The target was a bacterial protein annotated as containing a putative restriction endonuclease domain.

Target sequence: MATKPAFQHWSYAEFERLPDDGNRYEVIAGQLVVTPSPGFAHQEIIGRLFVQMRPFVDAHRLGHLILSPFDVLFGEGDYLVPDLSFVRADRAAIIRKHGVEGPPDLLVEVLSESTSFRDRGIKRERYAHFGVAQYWVIDPRSSQIHVYRLLEDAERPTVLTSGTLEWEPVAGGPTLSLDVAELFRGLD

The starting design was a 67-residue minibinder: MTYAEAIAGMPIIFTDPRKAEAQLRRLHEHYERLGYDILDVDLTPDRRRARVPLIDRDENRRLRRAA

The site centered on a target strand running from Gln31 to Thr35, followed by Pro36. The binder's first strand paired with it through backbone hydrogen bonds to target Leu32 and Val34, while its first helix lay across a neighboring target patch that included Arg17, Pro19, Asp21, Asn23 and Tyr25. All structures and effects on binding were computed rather than measured, with each outcome reflecting how a predicted interface was judged.

## Round 1: R26H

Arg26, on the binder's first helix, formed a salt bridge with target Asp21. With histidine there, predicted binding was about the same, and the starting design remained the reference. His26 lay against Asp21 and hydrogen-bonded to it, so one polar contact apparently stood in for another.

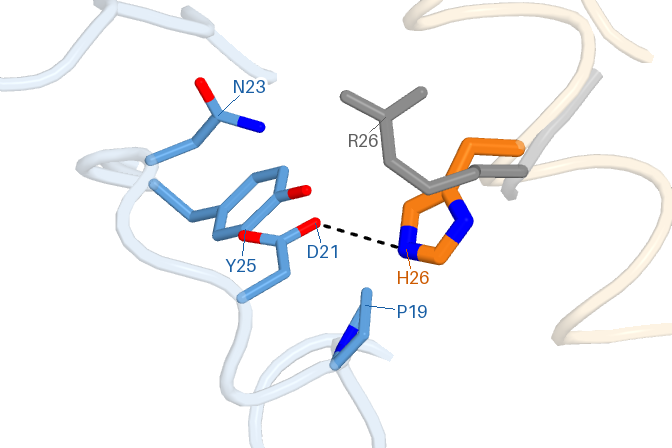
R26H near target Pro19, Asp21, Asn23 and Tyr25, with the old side chain in gray, the new one in orange and target residues in blue. Only one of the repeated predictions is pictured each time, with dashes for its possible hydrogen bonds; some don't hold up in repeat predictions, and the text doesn't count them.

## Round 2: A6L

Ala6, in a binder loop, only grazed target Gln8. The calculation was indifferent to leucine, which was not kept. Leu6 found no lasting partner on the target, so its extra hydrophobic surface probably went unused.

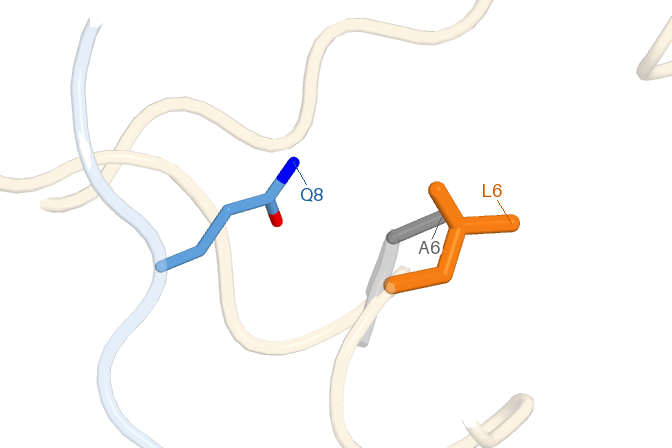
A6L beside target Gln8.

## Round 3: L27I

Binder Leu27 rested on target Pro19 and Tyr25 from the first helix. Its isomer was computed to be neutral, leaving the reference unchanged. Ile27 retained only the Tyr25 contact, while binder Asp16 and Tyr31 picked up target Ser114 and Arg17, respectively, perhaps offsetting the loss.

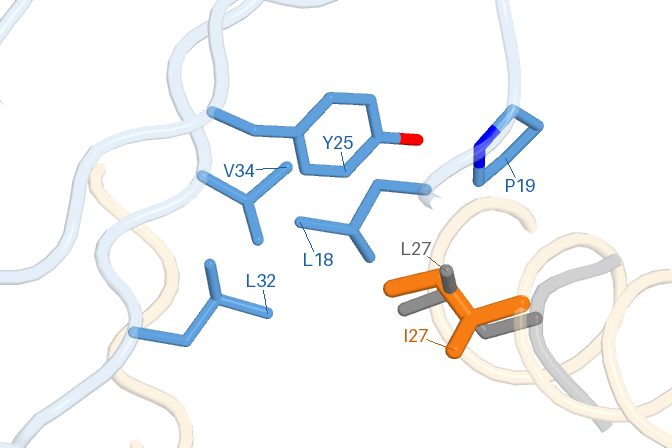
L27I among target Leu18, Pro19, Tyr25, Leu32 and Val34.

## Round 4: T15F

Thr15, just past the binder's first strand, hydrogen-bonded to the backbone of target Val34 through both its backbone and its side chain, and touched target Thr35, Ser114 and Thr115. Phenylalanine was predicted to bind far more weakly and was discarded. The variant could not be placed reliably on the target. A likely explanation was that the ring both removed a bonding hydroxyl and crowded a tight space.

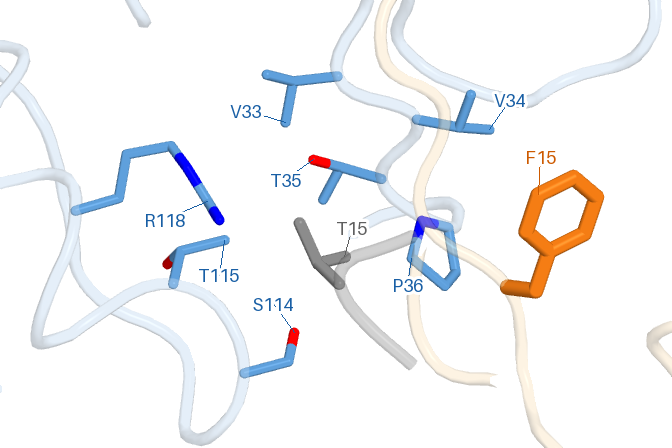
T15F laid onto the reference pose, near target Val34, Thr35, Ser114 and Thr115.

## Round 5: I13M

In the binder's first strand, Ile13 lay against target Gln31 and Val33 and made backbone hydrogen bonds with target Leu32 and Val34. Methionine was expected neither to help nor to hurt, and was not adopted. It preserved all these contacts, suggesting that another medium-sized hydrophobic side chain could do the same job.

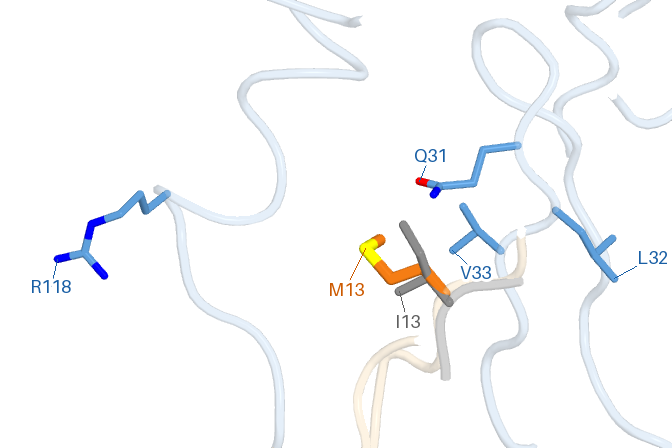
I13M with target Gln31, Leu32, Val33 and Arg118.

## Round 6: K19W

Lys19, in the binder's first helix, leaned on target Pro36. Tryptophan made little difference to predicted binding, so the reference stood. Trp19 still met Pro36, binder Thr15 gained a hydrogen bond to target Thr35, and binder Asp16 reached target Ser114. Aromatic rings often stack well on proline, but this one brought no evident benefit.

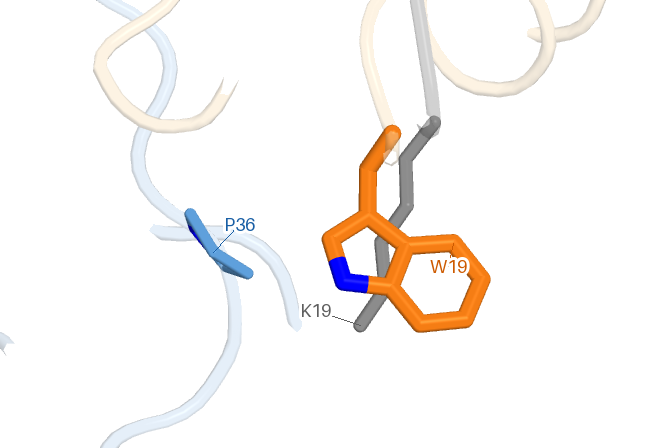
K19W next to target Pro36.

## Round 7: D40E

Binder Asp40 sat in a loop with no persistent target contact. Glutamate was neither favored nor disfavored by the calculation and was set aside. Glu40 carried the same charge and likewise stayed off the target, which probably explained the result.

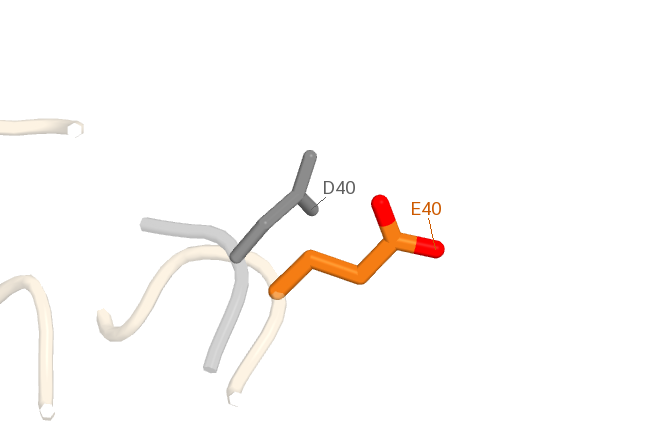
D40E, with no target residue close enough to draw.

## Round 8: A8G/K19Y

Ala8, in the binder's first strand, brushed target Ala6, while binder Lys19 contacted target Pro36. Together the mutations were computed to be favorable, and this variant became the reference.

Gly8 had no stable target contact, and Tyr19 rested on Pro36. Binder Thr15 gained a hydrogen bond to target Thr35, and binder Asp16 met target Ser114. Binder Met10 traded target Gln8 and Glu14 for Phe7, and binder Pro11 lost its backbone hydrogen bond to target Trp10. The strand seemed to have resettled, but this round alone could not divide the credit between the mutations.

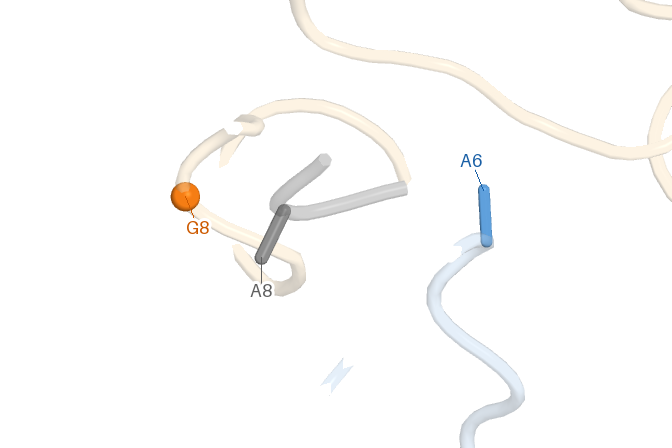
A8G near target Ala6.

## Round 9: R49V

Arg49, on the binder's third strand, hydrogen-bonded to target Gln31 but also lay near the like-charged target Arg118. The valine variant was predicted to bind about as tightly as the reference and was not carried forward. Val49 had no regular contact with the target, so losing the hydrogen bond and relieving the repulsion may have canceled out.

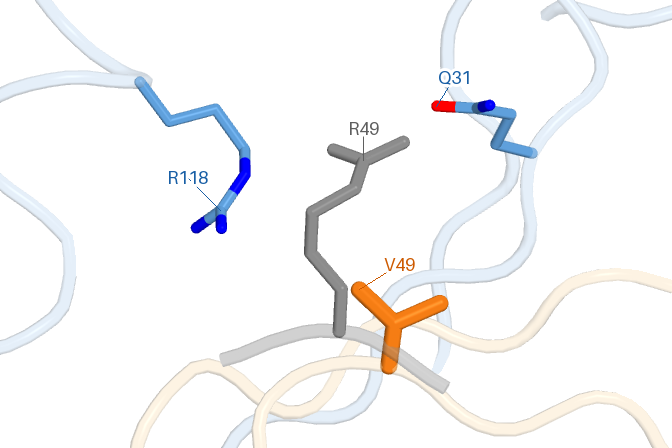
R49V with target Gln31 and Arg118.

## Round 10: Y19K

Binder Tyr19, which lay on target Pro36, was returned to lysine with Gly8 left in place. The reversion was expected to hurt, and tyrosine stayed. Lys19 still reached Pro36, so the difference presumably lay in the quality of the packing. Because tryptophan had been neutral, albeit alongside Ala8, tyrosine's particular size and shape seemed a better explanation than aromaticity alone.

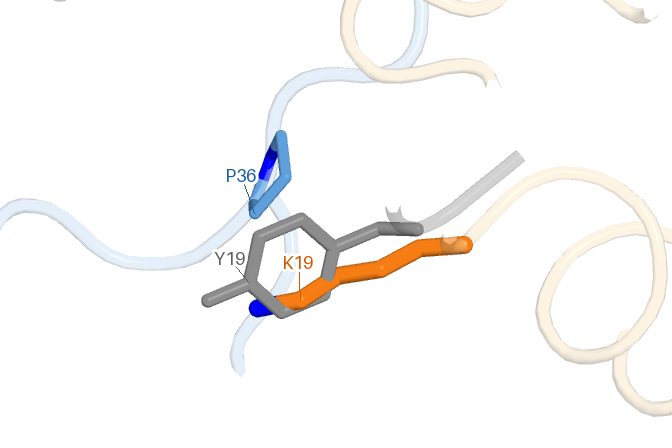
Y19K beside target Pro36.

## Round 11: I12T/L27F

Ile12, in the binder's first strand, contacted target Leu32, and binder Leu27 sat against target Pro19 and Tyr25. The calculation strongly disfavored the pair, and both were dropped. No trustworthy bound arrangement emerged. Threonine may have put a polar group into a hydrophobic contact, or phenylalanine may have overfilled a space that accepted leucine and isoleucine, but neither was tested alone.

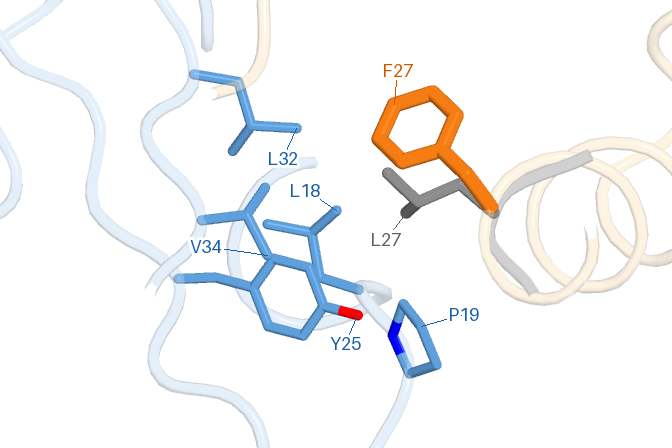
L27F laid onto the reference pose, among target Leu18, Pro19, Tyr25, Leu32 and Val34.

## Round 12: G9Y

Gly9, in the binder's first strand, had no consistent partner on the target. With tyrosine there, the design was predicted to bind far more tightly and became the reference. Tyr9 only skimmed target Phe7, and binder Glu59 gained a contact with target Ala2. These contacts did not explain so large an effect. Tyrosine suits strands better than glycine does and may have steadied this one.

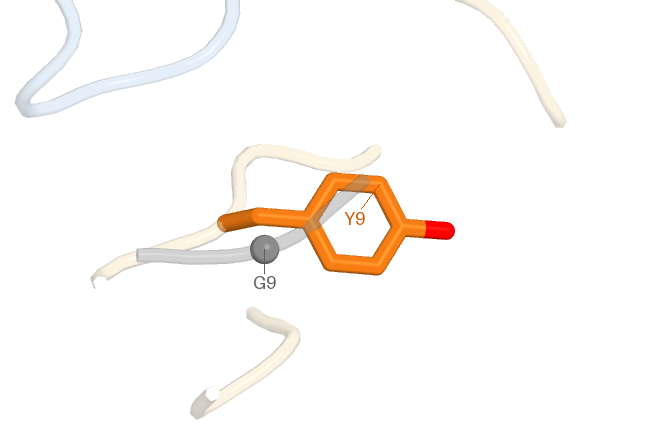
G9Y, with no target residue near enough to be shown.

## Round 13: D16L

Asp16, in the loop after the binder's first strand, touched target Pro36 and Ser114 and hydrogen-bonded to the serine. Leucine was computed to be unfavorable, so aspartate was retained. Leu16 touched both residues but could not form the hydrogen bond, which suggested that polarity mattered here.

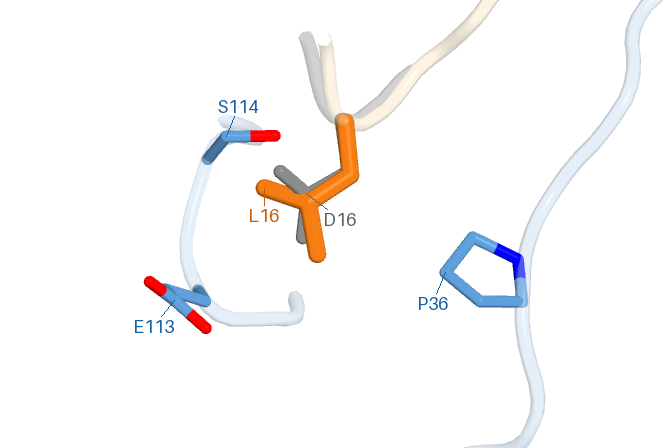
D16L near target Pro36, Glu113 and Ser114.

## Round 14: P11N

Pro11, in the binder's first strand, sat against target Gln31 and shared a backbone hydrogen bond with target Leu32. Asparagine was expected to help, and the mutation joined the reference.

Asn11 kept the backbone bond but lost the Gln31 contact. Binder Met1, Met10 and Tyr36 gained contacts with target Thr3, Leu32 and Ala6, respectively, while binder Glu59 left target Ala2. Proline constrains the backbone, so its removal may have let the strand settle more comfortably.

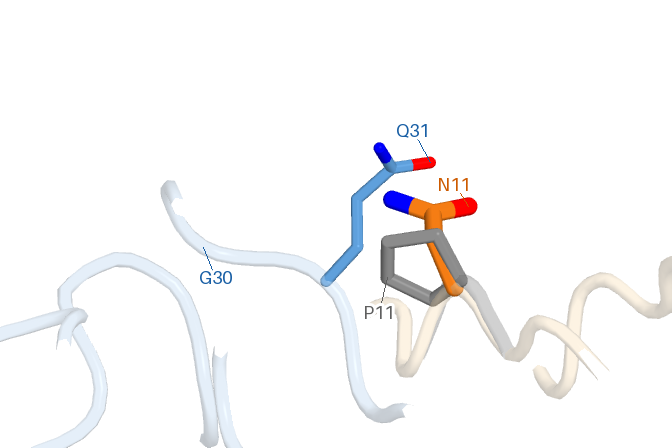
P11N beside target Gly30 and Gln31.

## Round 15: Y19K

Binder Tyr19, still on target Pro36, was again changed to lysine, now with Tyr9 and Asn11 present. The variant was predicted to bind more weakly, and the reference held. Lys19 kept the Pro36 contact, as in round 10, again suggesting that a flexible chain fitted the proline less well than tyrosine's ring.

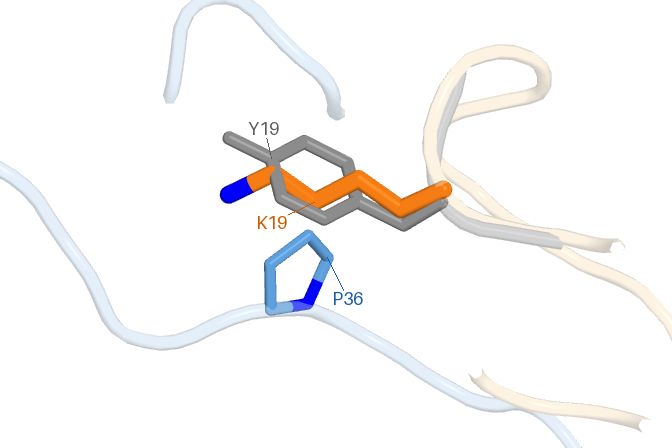
Y19K and the neighboring target Pro36.

## The resulting design

The best design was the round 14 reference, which carried A8G/G9Y/P11N/K19Y. It had a confidently modeled interface and was predicted to bind far more tightly than the start.

Final sequence: MTYAEAIGYMNIIFTDPRYAEAQLRRLHEHYERLGYDILDVDLTPDRRRARVPLIDRDENRRLRRAA

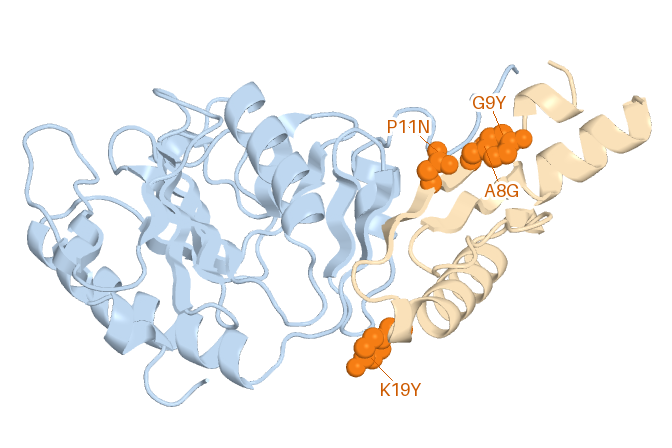
The final complex, with the target in pale blue, the binder in pale orange and the side chains that differ from the start as orange spheres.

## What the predictions favored

The modeled interface rested on backbone pairing of binder positions 11, 13 and 15 with target Leu32 and Val34, supported by the binder's hydrophobic Met10, Ile12, Ile13 and Phe14. Methionine served equally at 13. Along this strand, the predictions favored tyrosine over glycine at 9 and asparagine over proline at 11, possibly for their effects on the backbone. Beyond it, they favored small hydrogen-bonding side chains, binder Thr15 and Asp16, and tyrosine at 19 against target Pro36.

On the binder's helix, arginine or histidine at 26 suited target Asp21, and leucine or isoleucine at 27 suited target Tyr25. The mutations tried at binder positions 6, 40 and 49 mattered little. The calculations argued against phenylalanine at 15, leucine at 16, a return to lysine at 19, and threonine at 12 combined with phenylalanine at 27.